The target is a DUF424 family protein, or possibly one domain of it, from a Candidatus Woesearchaeota archaeon. The site is mostly a face of β-strands, bordered by loops and a helix. The binder is a nanobody, numbered sequentially along its chain rather than by an antibody scheme.

Target sequence: MRCVRSKTSCKIIYIIKIYARLLSHTMMIVKIHKCPDGRKVIAVCDPDVLGKKFEKGELQLDLTTDFYKGEEKDKDELLAEIRKGSCNVNIAGKKSVAFFVESKIIEEDNIIEVDGVPHAQAVIIMDD

Starting nanobody, the first lead: EVQLVESGGGLVQAGGSLRLSCVASGISKLSVNMAWYRQPPGNERDWVATINYNNPLYADSVKGRFTVSRDNAKNTLYLQMNSLEPEDTATYYCWDQQRLIWGQGTLVTVSS

In silico complex, binder last:
Amino acid sequence: MRCVRSKTSCKIIYIIKIYARLLSHTMMIVKIHKCPDGRKVIAVCDPDVLGKKFEKGELQLDLTTDFYKGEEKDKDELLAEIRKGSCNVNIAGKKSVAFFVESKIIEEDNIIEVDGVPHAQAVIIMDD
Amino acid sequence: EVQLVESGGGLVQAGGSLRLSCVASGISKLSVNMAWYRQPPGNERDWVATINYNNPLYADSVKGRFTVSRDNAKNTLYLQMNSLEPEDTATYYCWDQQRLIWGQGTLVTVSS
């Protein structure tokens, strides 16, 4: 651990590094939908947006429906599900979208914002 | 009740074009993301395209030939299909992912 400030700052940086390791287990709400073609649509959202409806102009992002009503999963559990096969992902919320950007699954150009809530989608193709 | 109604299907020769429409009723605002699927005769529904506001995604089999678009004022989703091939023959369905609602479908037949 590298200290960059006063003794108080070193203590805070150490705590932050422990917390960052714990925060790597950020929980997302994940719902797996199996489409008739056998392809999966994986809905992913932040817990704090679930059950809410957001509107901007003529657009609506509605997280009150069963589409997003899934189970809590950490990043490793979500990645394991994605790796099982090709899927479409539908992502809402700052933390969930940030995870997929950091994983290089989506690009920032693909992100829209509805009433302060970022939203994106992607197609993930897995090689046989 | 929210309903999605597709239209614009029909018989067309290979190389031709069609424009499909999907009108959403029973809602005041179209969902941010919408999708088109198709079901070839005797097969399962295949994904065709998804649009996230103005950001479309396409299946490889239709990329460059099909264009998905939306008119939010009319609560309508469109699929412009160009350079149609016999393999594009299918019933085309509109899907509202957030509401988990499918339309009734519109048949597209592409002849040789």

All structures and outcomes here are computed, and none is measured in an assay.

What is the effect on binding of swapping the binder's Asn55 to Gly?

Prediction: Strongly unfavourable. This CDR2 asparagine only grazes target residues Asp109 to Ile112 and Gln121, yet the design cannot be placed reliably without it. Such light contacts do not explain the loss, though glycine may make the loop too flexible.

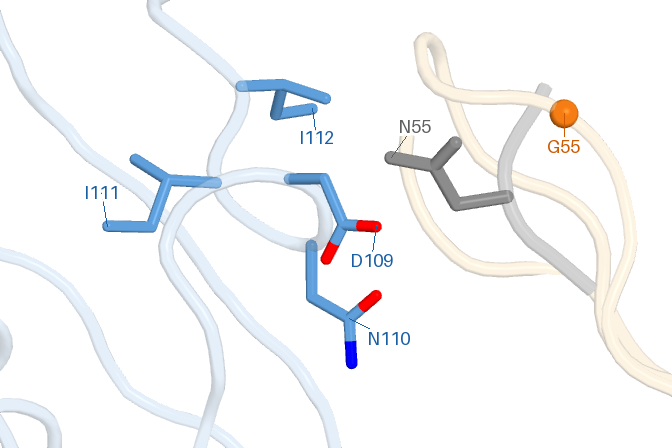
Asn55 to Gly beside target Asp109, Asn110 and Ile112, with the old side chain gray, the new one orange and target residues blue. The close-ups each come from a single predicted structure, whose polar contacts are dashed; the discussion ignores those that don't recur across predictions.

Where does a design with Lys29 to Ala and Val32 to Phe land relative to the current lead?

Prediction: Below it. In CDR1, Lys29 forms a salt bridge with target Glu55, while Val32 rests against target Leu59, Gln60, Leu61 and Ile112. No dependable binding geometry emerges after the swaps. The missing charge, the bulky ring or both could be responsible.

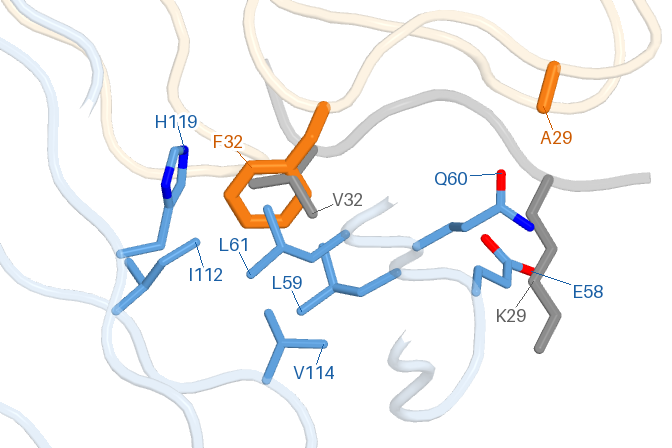
Lys29 to Ala and Val32 to Phe near target Leu59, Gln60 and Leu61.

Do Val32 to Thr and Leu57 to Pro strengthen the binder's hold?

Prediction: No, binding gets weaker, and the placement is uncertain. Threonine brings a hydroxyl into the largely nonpolar surroundings of Val32. Proline constrains CDR2 where Leu57 lies along target Gln121, Ala122 and Val123. Their effects cannot be separated.

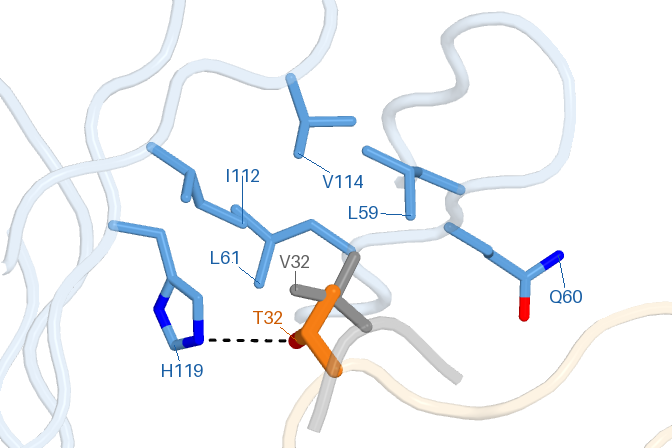
Val32 to Thr beside target Leu59, Leu61 and Ile112.

How does Lys29 to Thr affect binding?

Prediction: Binding suffers badly, with no trustworthy model of the complex. Threonine is short and uncharged, so it cannot reproduce lysine's salt bridge to target Glu55 and may also miss its hydrogen bond to the target's Gly57 backbone. The starting arrangement seems to rely on that anchor.

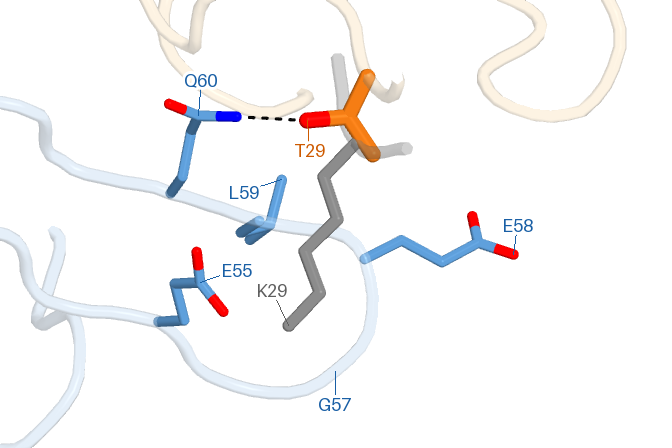
Lys29 to Thr near target Glu55 and Gly57.

Where does Val32 to Pro leave the design?

Prediction: Far above the current lead, which it replaces. Proline gives up valine's packing and backbone hydrogen bond with target Gln60, now only brushing that residue, and the binder shifts. The binder's Tyr53 takes up a hydrogen bond to the Gln60 backbone and leans on target His119, while framework Tyr37 bonds to target Asn88.

Lys29 loses its links to target Glu55 and Gly57, and the binder's Gln98 loses its backbone bond to target Thr65. The gain probably comes from the new seating rather than from anything proline touches.

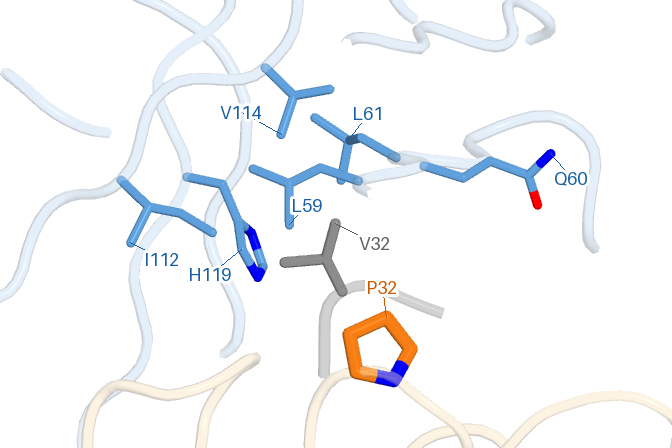
Val32 to Pro beside target Leu59, Gln60 and Leu61.

Do Asn52 to Leu and Leu57 to Ile tighten the interaction?

Prediction: Yes, binding strengthens, and both swaps are carried forward. Asn52 hydrogen-bonds to target His119 and touches Gln121, whereas leucine spreads across target Ile112, His119, Ala120 and Gln121. Ile57 settles against Gln121, which Leu57 only skims.

Nearby, the binder's Tyr53 gains a hydrogen bond to His119, and its Asn55 gains packing with Ile112 and a backbone bond to Gln121, though its Asn33 stops packing against Gln121. A snugger CDR2 plausibly explains the gain, but neither swap can claim it alone.

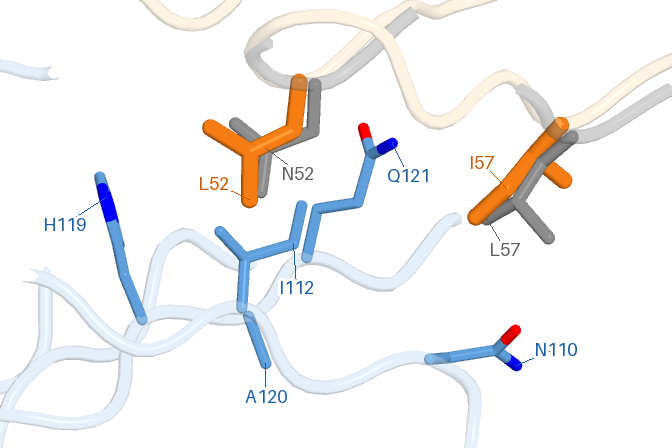
Asn52 to Leu and Leu57 to Ile near target Ile112, His119 and Gln121.

What does Trp95 to Asn do to binding?

Prediction: The effect is unfavourable. The CDR3 tryptophan covers target Val41, while asparagine finds no lasting partner and the binder sits differently. A small polar amide is probably a poor substitute for a broad ring over a nonpolar side chain.

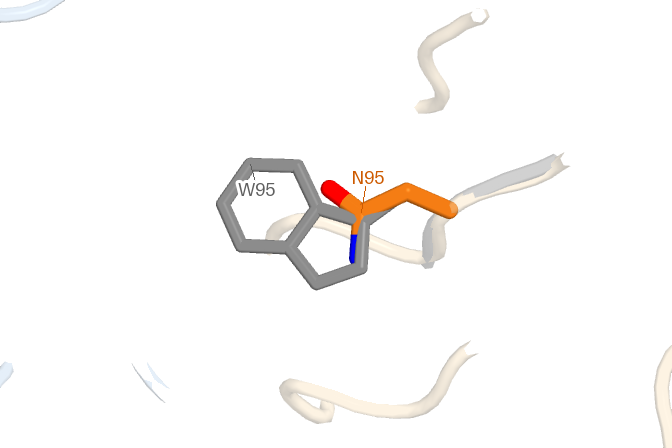
Trp95 to Asn, with the old binder laid onto the new pose and no target residue close enough to draw.

How does a design with Leu52 to Lys and Asn55 to Ser compare with the current lead?

Prediction: It falls far below, and its position on the target is unresolved. Lysine puts a charge where leucine lies against target Ile112 and Ala120. Serine may be too short to keep asparagine's packing with Ile112 and hydrogen bond to the target's Asn110 backbone. Either could do the damage.

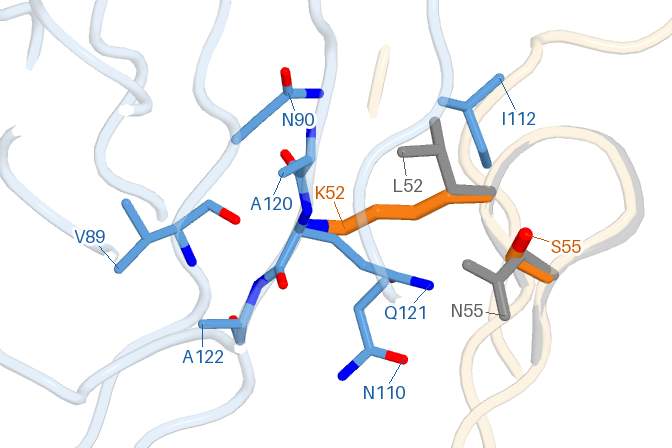
Leu52 to Lys and Asn55 to Ser, laid onto the earlier design's pose near target Asn110, Ile112 and Ala120.

Do Asn33 to Ser and Asn55 to Asp improve the binder's grip?

Prediction: No, it weakens. In CDR1, Ser33 loses asparagine's hydrogen bond to target Gln121 and only grazes that residue and target Asn90. Asp55 still meets target Ile112 but drops the bonds to Asn110 and Gln121. Its negative charge may also be unwelcome near target Asp109, although the pair leaves the cause open.

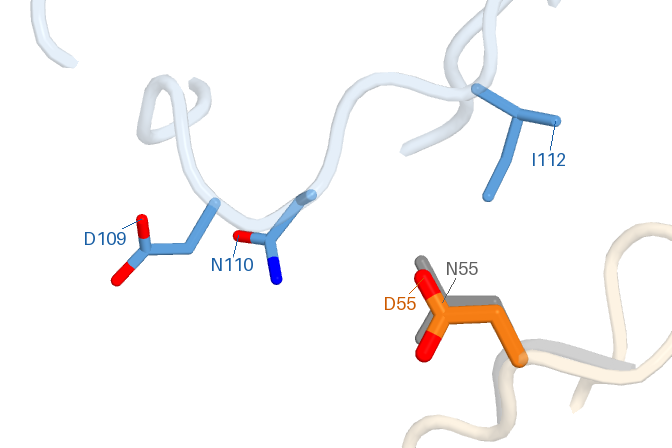
Asn55 to Asp beside target Asp109, Asn110 and Ile112.

What effect does Ile57 to Pro have?

Prediction: A strongly unfavourable one, leaving no credible docking. Isoleucine rests on target Gln121. Proline has less reach, lacks a backbone NH and restricts the chain, so it may distort the end of CDR2. The earlier design containing Pro57 also fares poorly.

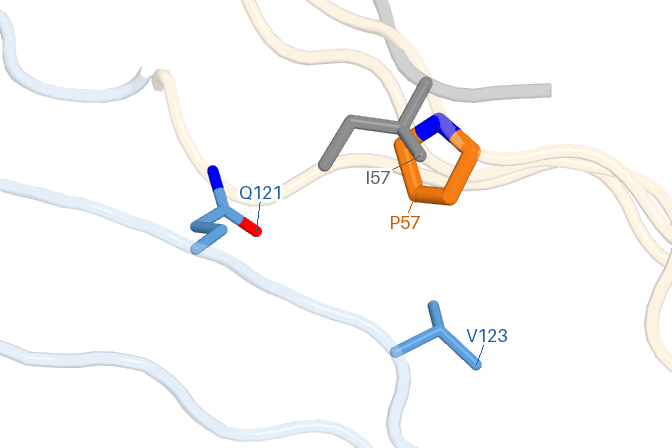
Ile57 to Pro near target Gln121 and Val123.

Where do Ile51 to Leu and Asn55 to Lys place the design?

Prediction: On par with the current lead, so neither is kept. Ile51 hardly reaches target Gln121, and leucine makes no consistent contact. Lys55 stays against target Ile112 and bonds to the Asp109 backbone in place of asparagine's links to Asn110 and Gln121. The binder's Ile57 picks up target Ala122 and Val123 while Leu52 leaves Ile112, so the trades appear to cancel.

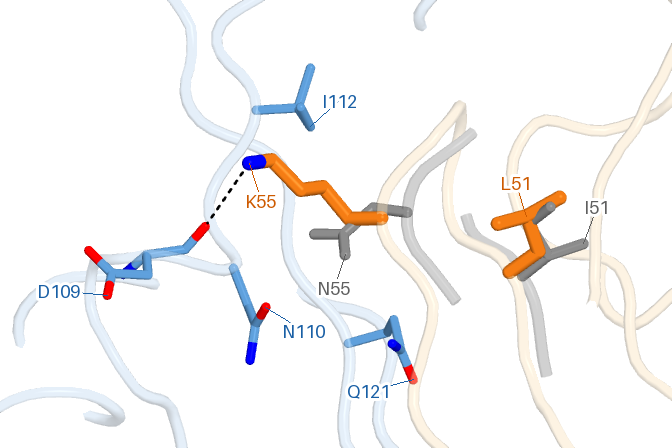
Ile51 to Leu and Asn55 to Lys near target Asp109, Ile112 and Gln121.

Do Leu52 to Asn and Asn55 to Leu strengthen binding?

Prediction: No, it stays roughly where it was, and the current lead stands. Asn52 exchanges leucine's broad packing for a hydrogen bond to target His119, still touching Gln121. Leu55 gives up hydrogen bonds but lies against target Asn110 and Ile112. The binder's Tyr53 loses its His119 bond and its contact with target Val114, and Ile57 leaves Gln121. Leucine at 55 may compensate for leucine lost at 52.

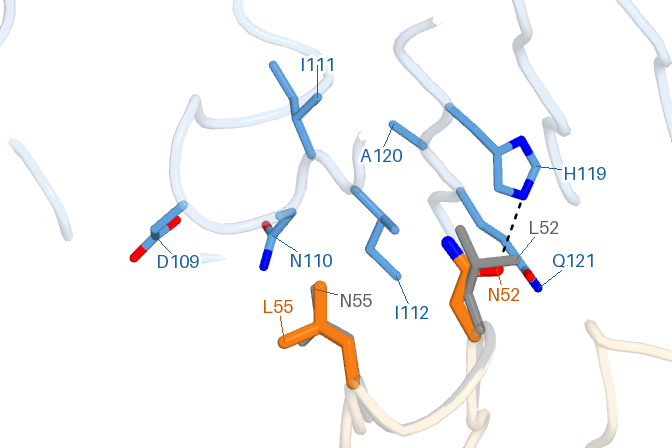
Leu52 to Asn and Asn55 to Leu near target Asn110, Ile112 and His119.

How does binding respond to Tyr53 to His?

Prediction: It suffers heavily, and no convincing complex forms. This CDR2 tyrosine nestles among target Leu59, Ile112, Val114 and His119, hydrogen-bonding to His119 and the Gln60 backbone. Histidine is aromatic too, but probably too short and polar to both fill the patch and make those bonds.

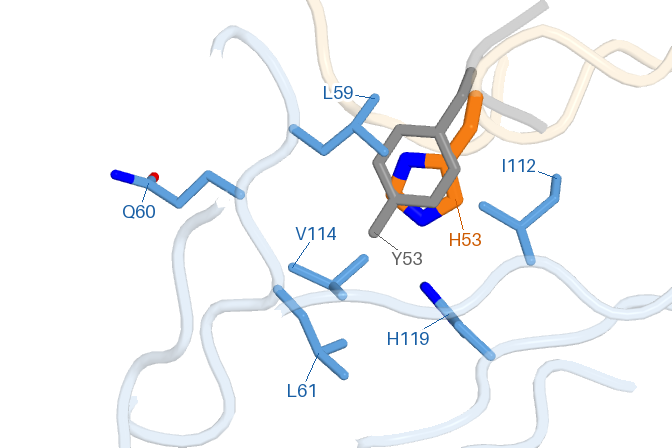
Tyr53 to His, laid onto the earlier design's pose among target Leu59, Gln60, Val114 and His119.

Where does a design with Tyr53 to Glu and Ile57 to Thr rank?

Prediction: Far below the current lead. Glutamate keeps contact with target Leu59 and Ile112 but loses Val114, His119 and the Gln60 bond. Thr57 touches target Val123 instead of Gln121. The binder's Asn55 also lets go of Ile112 and Gln121, and framework Trp47 leaves target Ile125. A charge in tyrosine's nonpolar patch is a likely cost, though threonine may contribute.

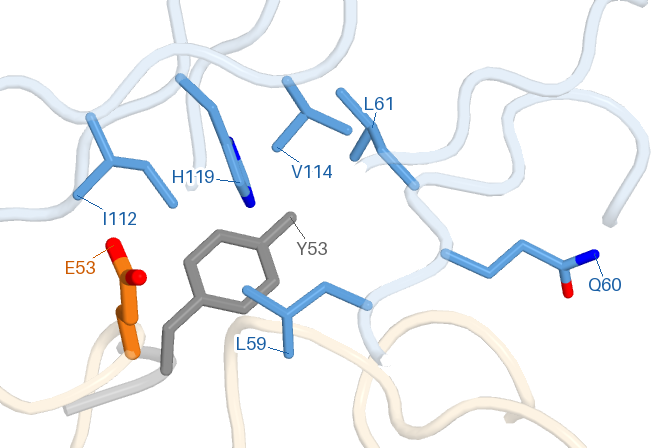
Tyr53 to Glu among target Leu59, Ile112, Val114 and His119.

Does Leu100 to His give the binder a firmer hold?

Prediction: No, binding gets much weaker, and the placement becomes unreliable. In CDR3, Leu100 presses against target His33. A flat, polar imidazole may fit that spot less well than leucine's shape and nonpolar surface.

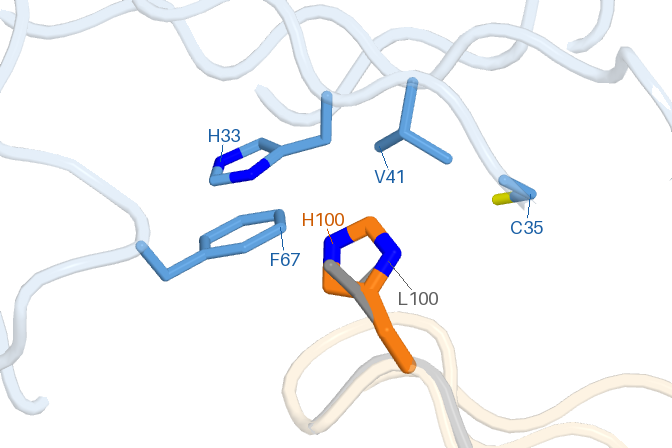
Leu100 to His, laid onto the earlier design's pose near target His33 and Cys35.

What is the effect of Tyr53 to Lys?

Prediction: Strongly unfavourable, with no well-defined binding mode. Lysine has length but no ring to lay against target Leu59, Ile112 and Val114, and it brings a charge among them. Together with the histidine and glutamate designs, this suggests that the patch needs tyrosine's combination of bulk and a neutral hydrogen-bonding tip.

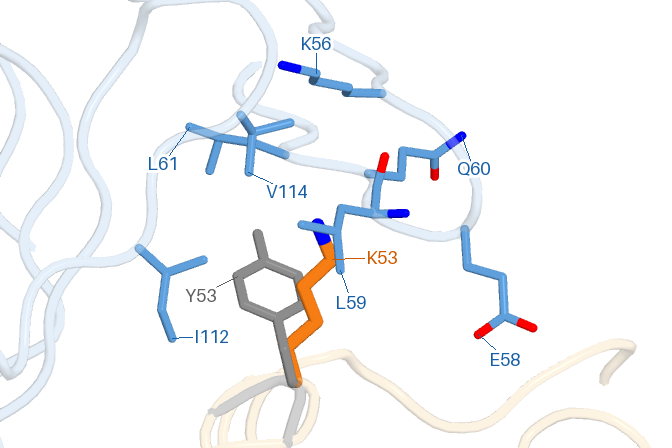
Tyr53 to Lys, laid onto the earlier design's pose among target Leu59, Ile112 and Val114.

How does Gln98 to Gly fare against the current lead?

Prediction: It lands far below, and the binder cannot be positioned with confidence. The CDR3 glutamine lies against target Phe67 in the helix and hydrogen-bonds to target Asn90 on a strand. Glycine has no side chain for either job and may loosen the loop as well.

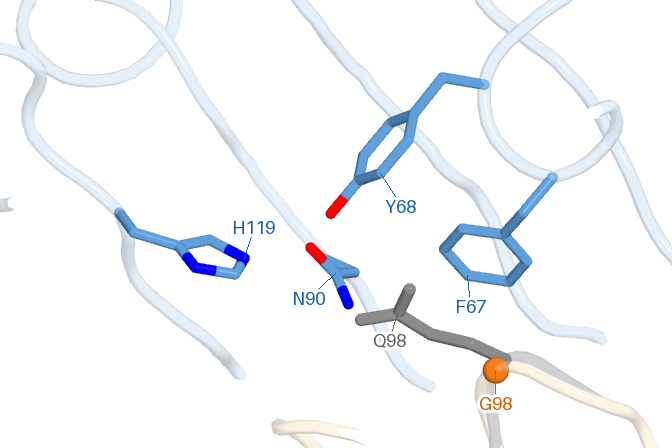
Gln98 to Gly, laid onto the earlier design's pose near target Phe67 and Asn90.

Do Asn33 to Pro and Asn55 to Arg strengthen the binder's hold?

Prediction: Yes, and the design becomes the current lead with both swaps. Pro33 gives up the hydrogen bond to target Gln121 and just brushes Asn90. Arg55 trades asparagine's hydrogen bonds for one to the target's Asp109 backbone, while lying along Asn110 and Ile112.

The binder's Pro32 now meets target His119, and Trp95 meets target Asn88. In exchange, Trp47 leaves target Ile125, Leu52 leaves Ile112 and Ile57 leaves Gln121. Arginine's reach and a stiffer CDR1 could both help, but neither is tested alone.

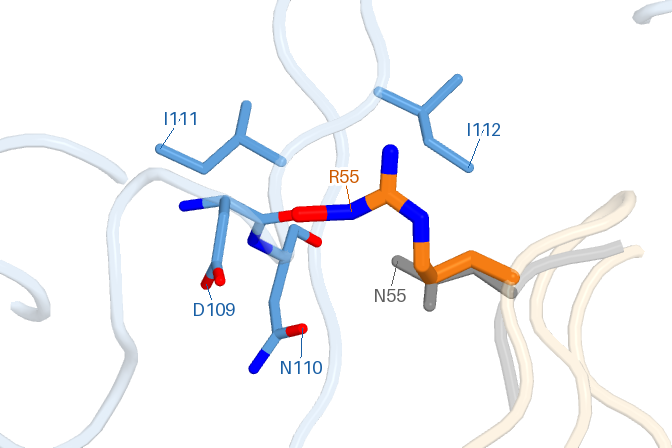
Asn55 to Arg beside target Asp109, Asn110 and Ile112.

What do Leu52 to Pro and Leu100 to Val do to binding?

Prediction: They are strongly unfavourable, and no reliable arrangement emerges. Proline may bend CDR2 where leucine covers target His119, Ala120 and Gln121. Valine is nonpolar but shorter than Leu100, and may fall short of target His33 and Cys35. The loss cannot be assigned to just one.

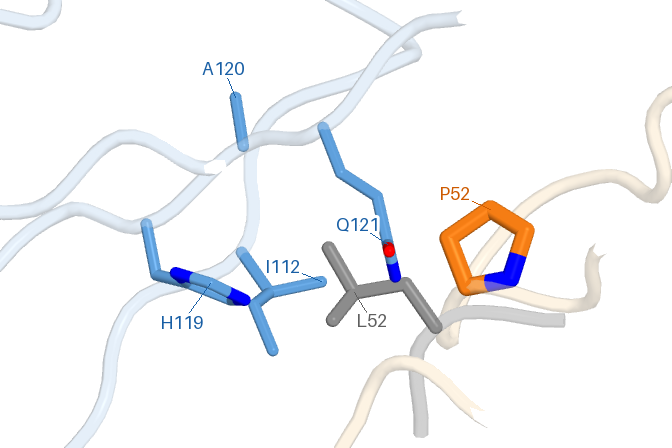
Leu52 to Pro near target His119, Ala120 and Gln121.

The best design overall carries Val32 to Pro, Asn33 to Pro, Asn52 to Leu, Asn55 to Arg and Leu57 to Ile. It is predicted to bind far better than the starting nanobody, with a confidently modelled interface.

Final sequence: EVQLVESGGGLVQAGGSLRLSCVASGISKLSPPMAWYRQPPGNERDWVATILYNRPIYADSVKGRFTVSRDNAKNTLYLQMNSLEPEDTATYYCWDQQRLIWGQGTLVTVSS

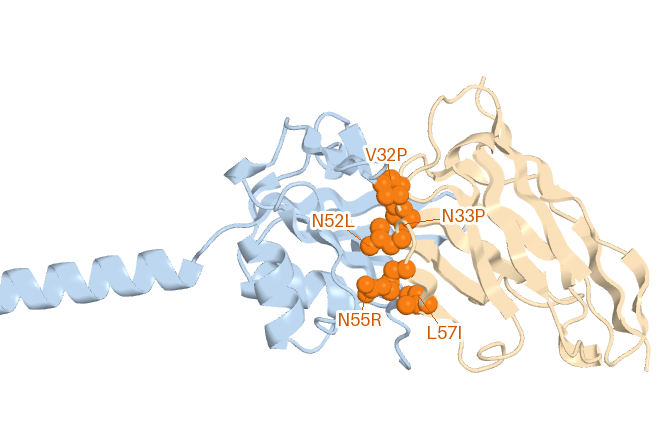
The whole final complex, with the target pale blue, the binder pale orange and side chains that differ from the start as orange spheres.

The predictions favor a binder that covers this target's strands with both CDR2 and CDR3. In CDR2, they favor tyrosine at 53, filling the patch of target Leu59, Ile112, Val114 and His119 while bonding to His119 and the Gln60 backbone. Leucine suits 52, over target His119 to Gln121, although asparagine serves when paired with Leu55. Position 55 accepts several side chains that reach target Ile112, with arginine in the best combination.

In CDR3, they favor a broad ring at 95 over target Val41, glutamine at 98 between target Phe67 and Asn90, and leucine at 100 against target His33 and Cys35. In CDR1, proline at 32 seems to help by changing the seating, and it pairs well with proline at 33. The binder's Tyr37, Gln97 and Trp102 add hydrogen bonds to target Asn88, Asn90 and Asp37 respectively, though none is varied here.

The predictions disfavor histidine or a charge at 53, glycine at 55 or 98, proline at 57, asparagine at 95 and histidine at 100. Threonine at 29 is costly in the starting arrangement. Lysine or proline at 52, serine or aspartate at 55 and valine at 100 also warrant caution, though each appears only alongside another swap.